Mutations in a nanobody against a Lysinibacillus IraD/Gp25-like protein

The target is an IraD/Gp25-like domain-containing protein from Lysinibacillus, or possibly one domain of it: MTHQVTALNHVNGNATGVEGILQNVAFILSTFALPCPLRNYGMKPFQRLKKINTKRLIECIQRFEPRAIVVEVDYLGDINRGKLEPTVKVIVNEL

The starting nanobody, numbered sequentially like the target, is: QVQLQESGGGTVQPGGSLKLSCSAAPESMSSLAIAGWFRQAPGQEREFVAGIFLRRDITYYADSVKGRFTISRDNAMNAVYLQMNSVKAEDTAVYYCAATRRNITIKDPDFYYYWGQGTQVTVSS

All structures and outcomes here are computed, with each verdict resting on a model's assessment of the predicted interface and none on an experiment.

1. The first design combines F53W, I104A and D110T. In the starting binder, Phe53 of CDR2 rests on target Ile69 and Val71, while in CDR3 Ile104 touches target Lys55 and Ile58, and Asp110 pairs with target Lys51. Predicted affinity increases, and this becomes the running best. Trp53 additionally reaches target Ile91, Ala104 makes only glancing contact, and Thr110 trades the salt bridge for a backbone hydrogen bond. Broader hydrophobic coverage may help, but no single mutation can be credited.

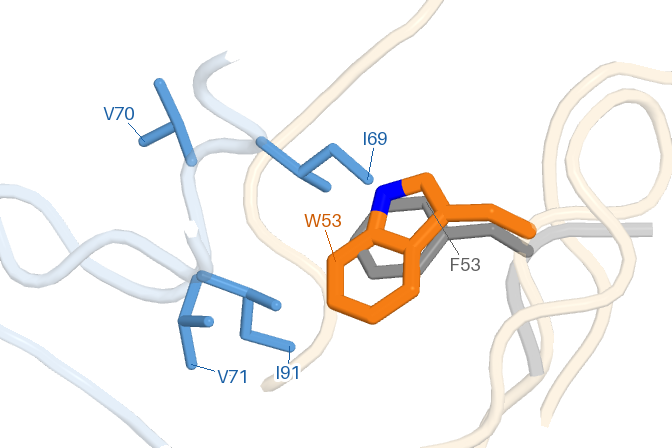
F53W beside target Ile69, Val70, Val71 and Ile91, with the old side chain gray, the new one orange and target residues blue. The close-ups each come from a single predicted structure, whose polar contacts are dashed; the text follows the consensus of the predictions, so the two can differ.

2. R56K replaces a CDR2 arginine that hydrogen-bonds to the backbone of target Pro66 and leans on target Ile69. Predicted affinity is essentially unchanged, so the running best stands. Lysine keeps the packing without the hydrogen bond, suggesting that this bond contributes little.

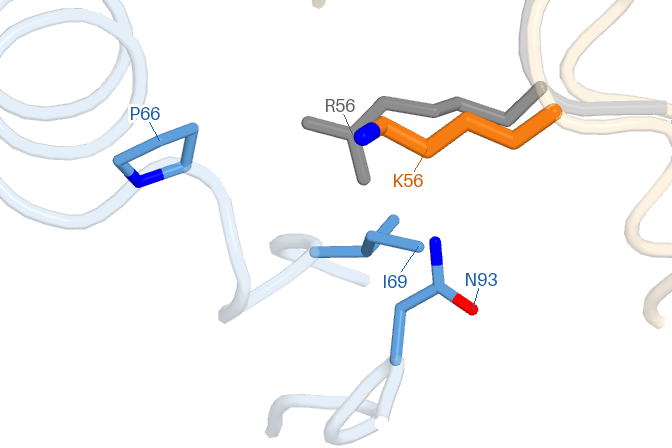
R56K near target Pro66, Ile69 and Asn93.

3. N103Y alters a CDR3 asparagine that lies against the target's helical Ile58 and Gln62, hydrogen-bonding to the latter. The design underperforms in silico and is dropped. The model cannot place it reliably; a bulky ring may fit poorly where a small amide finds a polar partner.

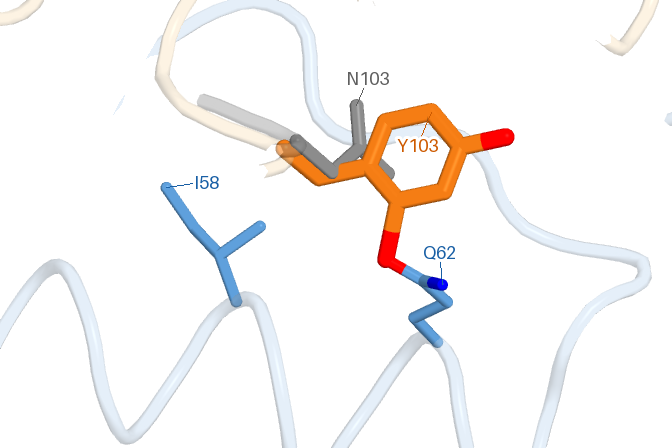
N103Y with target Ile58 and Gln62.

4. Y60R, T110I and F111L come together. Binder Tyr60, in CDR2, touches target Val71; Thr110 has its backbone hydrogen bond with target Lys51; and Phe111 covers target Lys51, Thr54 and Lys55. By the model, this design is far less likely to bind, and it is discarded. No dependable binding geometry emerges. Losing two aromatic rings is a plausible cause, though the three effects cannot be separated.

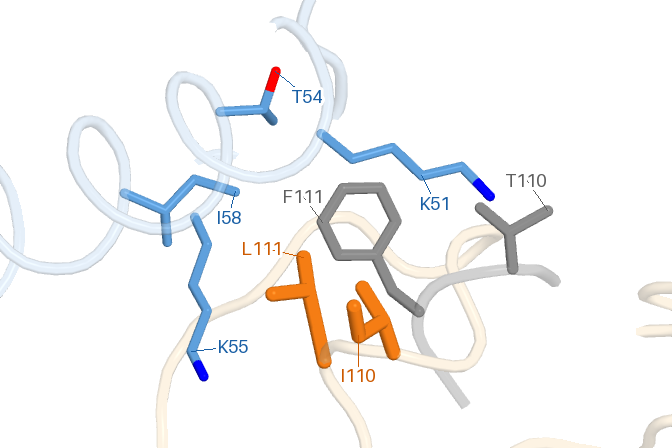
F111L and T110I beside target Lys51, Thr54, Lys55 and Ile58.

5. F111W enlarges the binder ring lying on target Lys51, Thr54 and Lys55. The design is comparable by the score, and Phe111 stays. Tryptophan meets the same residues, and binder Thr110 gains a hydrogen bond to target Lys51. Either ring seems sufficient to cover the nonpolar stems of these lysines.

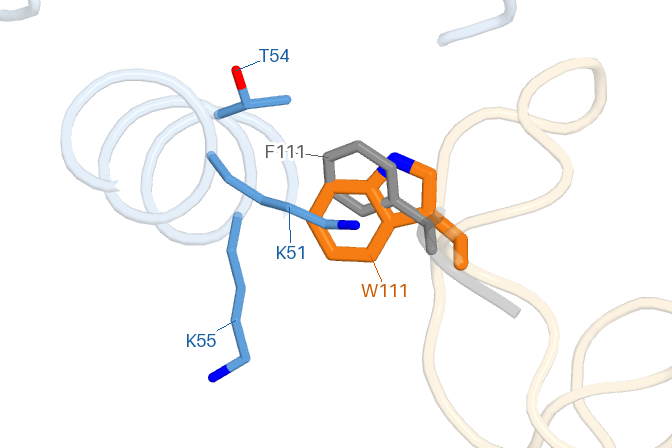
F111W against target Lys51, Thr54 and Lys55.

6. Y60F, I106R and K107G change three binder residues that touch target Val71. In CDR3, Ile106 also hydrogen-bonds to it, backbone to backbone, and Lys107 forms a salt bridge with target Glu72. Predicted affinity decreases sharply, and none is kept. The binding mode is uncertain. Charge on a hydrophobic patch or a loop loosened by glycine could be responsible, as could the missing tyrosine hydroxyl.

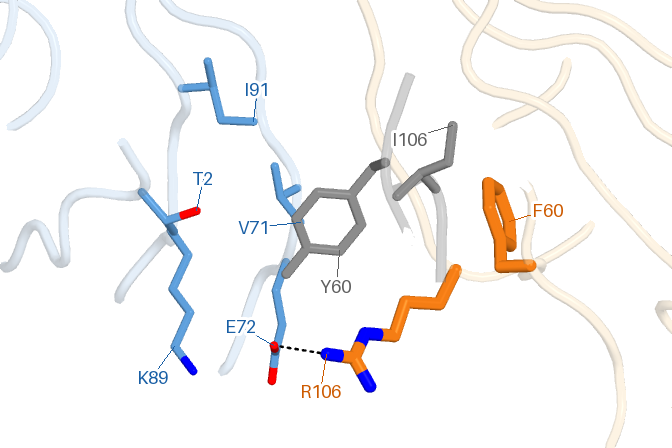
I106R and Y60F among target Thr2, Val71, Glu72, Lys89 and Ile91.

7. Y60L alone exchanges the binder tyrosine on target Val71 for an aliphatic residue. The result is expected to be a much weaker binder, so Tyr60 remains. With no trustworthy complex to inspect, the inference is only that hydrophobicity is insufficient: the ring's shape, reach or hydroxyl probably matters.

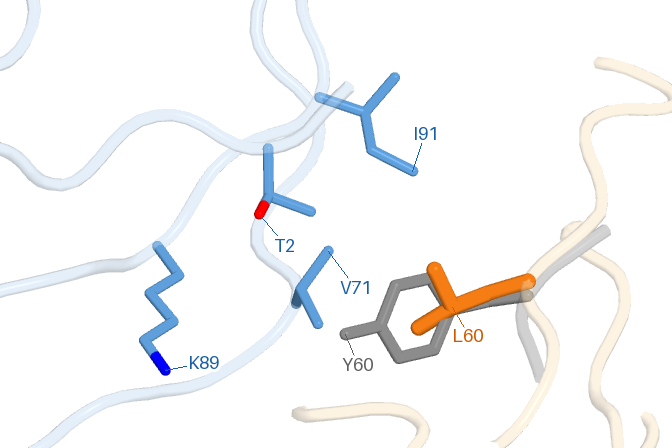
Y60L near target Thr2, Val71, Lys89 and Ile91.

8. The next design carries R56F, R102S and F111G. Binder Arg56 contacts target Pro66 and Ile69, Arg102 in CDR3 has no consistent partner, and Phe111 lies along the target helix. It is inferior by the score and is set aside. Phe56 retains only the contact with target Ile69, Ser102 and Gly111 engage nothing steadily, and Thr110 loses its bond to target Lys51. Uncovering the helix is a likely cost, although that mutation is not isolated.

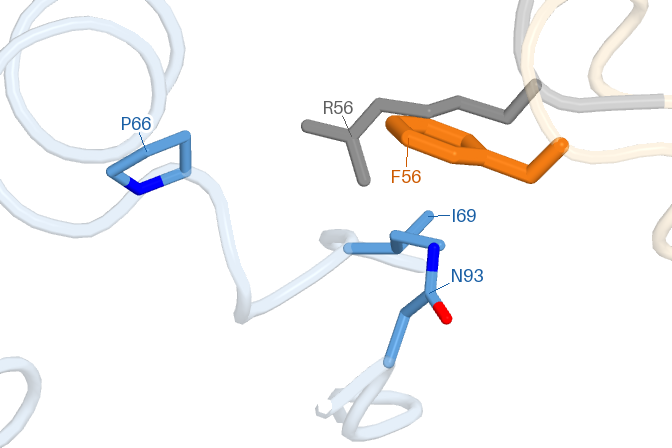
R56F beside target Pro66, Ile69 and Asn93.

9. K107Y replaces the binder lysine that touches target Val71, pairs with Glu72 and sits near the like charge of target Lys89. This design underperforms badly in silico and goes no further. Its placement is unresolved, leaving either the lost salt bridge or the ring's bulk as a possible explanation.

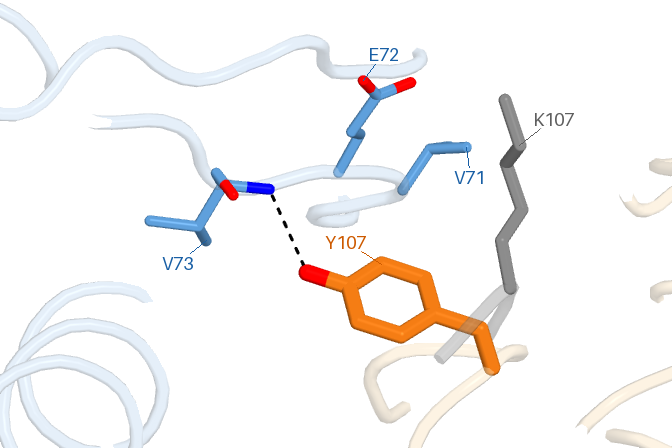
K107Y with target Val71, Glu72 and Val73.

10. T105P changes a CDR3 threonine lying along target strand residues Val71, Glu72 and Val73. The design is expected to be a stronger binder and becomes the running best. Pro105 spans the target's helix and strand, touching Thr54, Ile58, Glu72 and Val73, while binder Lys107 gains a main-chain hydrogen bond with target Val71. Proline's constrained ring may both fill this space and shape the loop for backbone pairing.

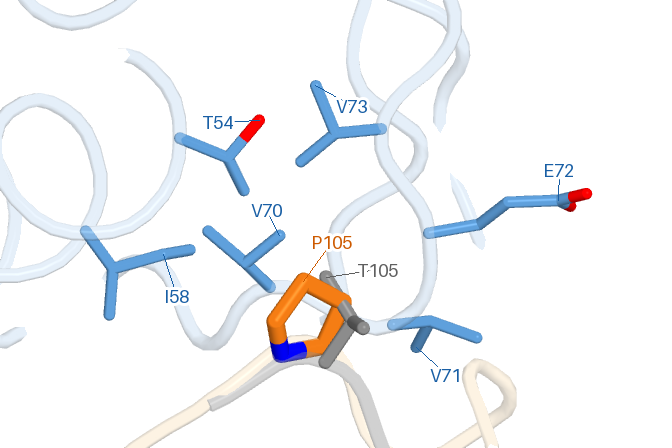
T105P amid target Thr54, Ile58 and Val70 to Val73.

11. K107V removes the binder lysine, which now rests on target Val71 and Glu72, still paired with the glutamate and close to target Lys89. The design outperforms the running best in silico and replaces it. Valine preserves the packing and the backbone bond, giving up both attraction and repulsion. Its compact, β-branched shape probably suits strand pairing. Since the salt bridge appears dispensable, bulk or shape better explains the tyrosine result.

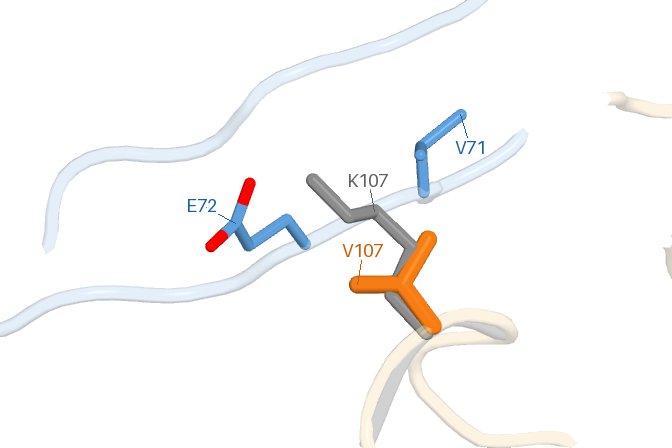
K107V beside target Val71 and Glu72.

12. I58L, R102N and P105Y are combined. The binder's own Ile58, in CDR2, touches target Ile69; Arg102 now pairs with target Glu59 near Lys55; and Pro105 bridges helix and strand. Predicted affinity decreases greatly, and all three are dropped. The model settles on no clear arrangement. Tyrosine may overcrowd the proline's site, but the other mutations could contribute.

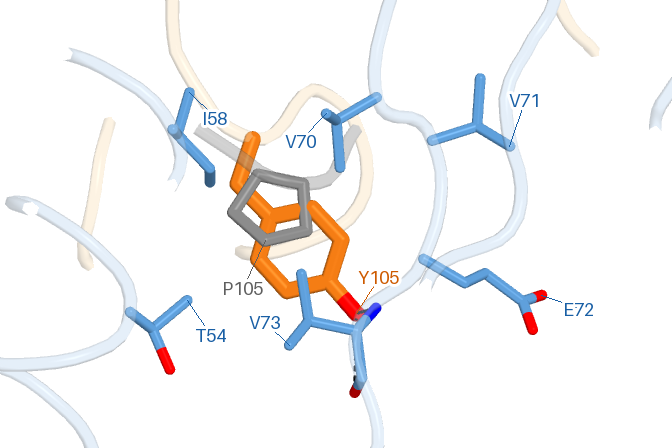
P105Y with target Thr54, Ile58 and Val70 to Val73.

13. I106W enlarges a binder residue that meets target Val71 through both packing and a backbone hydrogen bond. By the model, binding is about as likely as before, and Ile106 is retained. Trp106 keeps both interactions and reaches target Ile69, but binder Trp53 loses touch with target Val71 and Ile91. These and other nearby gains and losses may cancel.

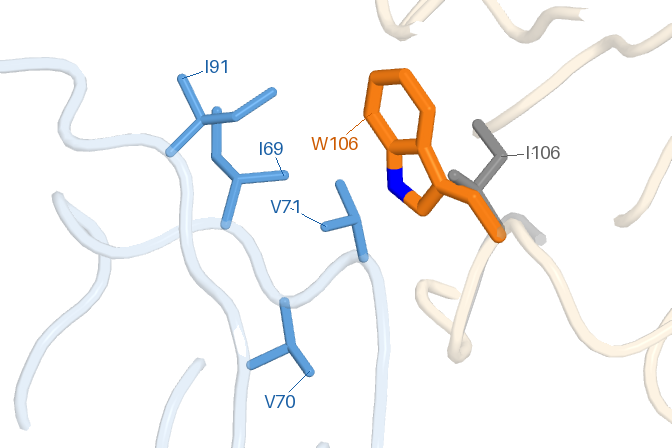
I106W near target Ile69, Val70, Val71 and Ile91.

14. I106G removes the same binder side chain from target Val71. The design is far inferior by the score and is rejected. No reliable complex is predicted. Glycine can still form backbone hydrogen bonds in principle, so lost hydrophobic packing or added flexibility is the likelier cause.

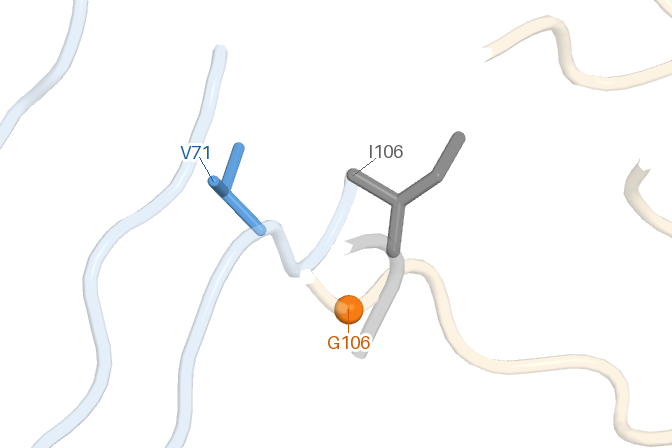
I106G, laid onto the earlier design's pose, beside target Val71.

15. I58F puts a ring in place of the binder isoleucine touching target Ile69. The design performs about equally in silico, leaving the running best unchanged. Phe58 keeps that contact and adds target Asn93, suggesting spare room that offers little reward for being filled.

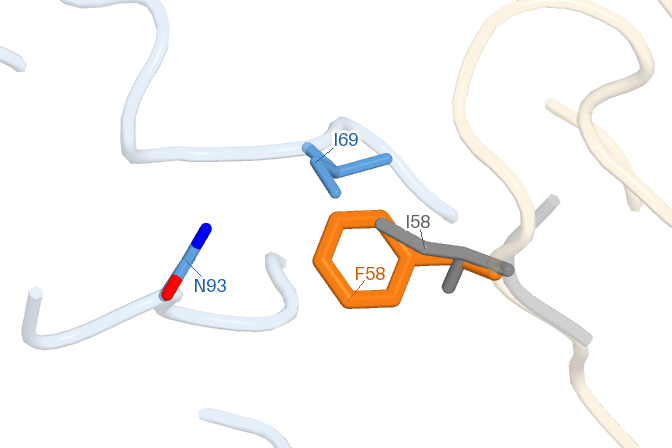
I58F with target Ile69 and Asn93.

16. P105V replaces the binder proline lodged against target Thr54, Ile58, Glu72 and Val73. A weaker binder is expected, so proline stays. Val105 touches only the two strand residues, and binder Ile106 and Val107 both lose their backbone bonds to target Val71. This supports the idea that proline organizes its neighbors.

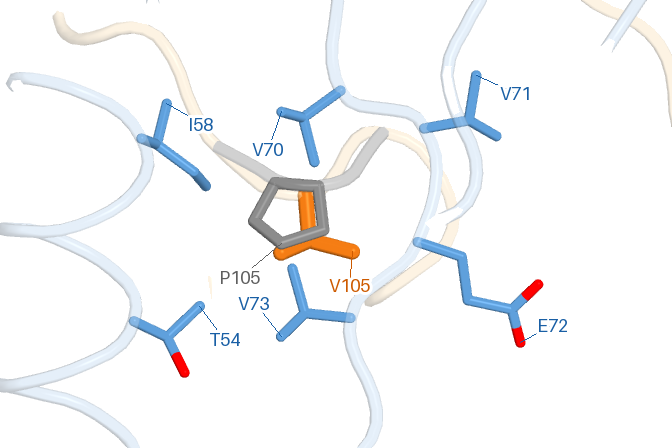
P105V among target Thr54, Ile58 and Val70 to Val73.

17. R56K recurs, now where the binder arginine's only contact is its hydrogen bond to the backbone of target Pro66. Predicted affinity holds steady, and Arg56 is kept. Lysine makes the same bond and also touches target Ile69, so the two basic residues again appear interchangeable.

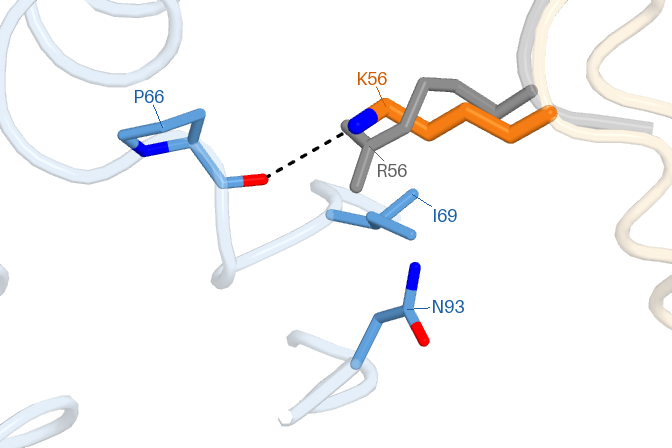
R56K alongside target Pro66, Ile69 and Asn93.

The best design overall carries F53W, I104A, T105P, K107V and D110T. Its interface is modelled with confidence, and it is expected to be a much stronger binder than the starting nanobody: QVQLQESGGGTVQPGGSLKLSCSAAPESMSSLAIAGWFRQAPGQEREFVAGIWLRRDITYYADSVKGRFTISRDNAMNAVYLQMNSVKAEDTAVYYCAATRRNAPIVDPTFYYYWGQGTQVTVSS

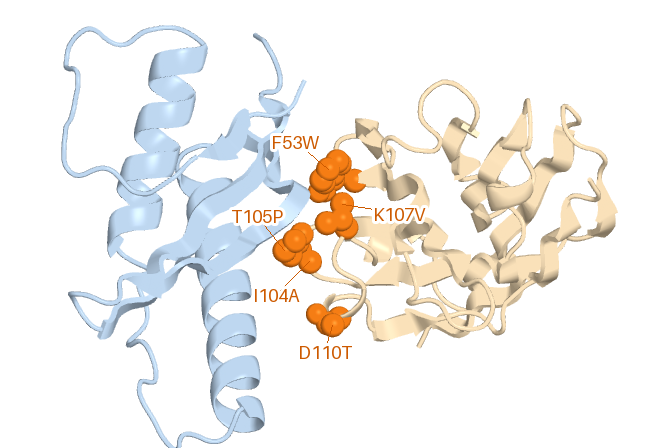
The final complex, with the target pale blue, the binder pale orange and side chains that differ from the start as orange spheres.

The predictions favor a binder that pairs its CDR3 backbone with the target strand at Val71 and covers the hydrophobic patch of target Ile69, Val71 and Ile91. On the binder, this means proline at 105, a substantial hydrophobic residue such as isoleucine or tryptophan at 106, compact valine at 107 and tyrosine at 60. Trp53 extends the coverage, although its benefit is seen only alongside other mutations. Against the target helix, the favored designs keep a small hydrogen-bonding residue, Asn103, and an aromatic ring at binder position 111.

Binder position 56 accepts arginine or lysine, position 58 accepts isoleucine or phenylalanine, and salt bridges to target Lys51 and Glu72 appear unnecessary. The predictions argue most strongly against leucine at binder position 60, glycine at 106 and tyrosine at 107, and more moderately against tyrosine at 103 or valine in place of Pro105.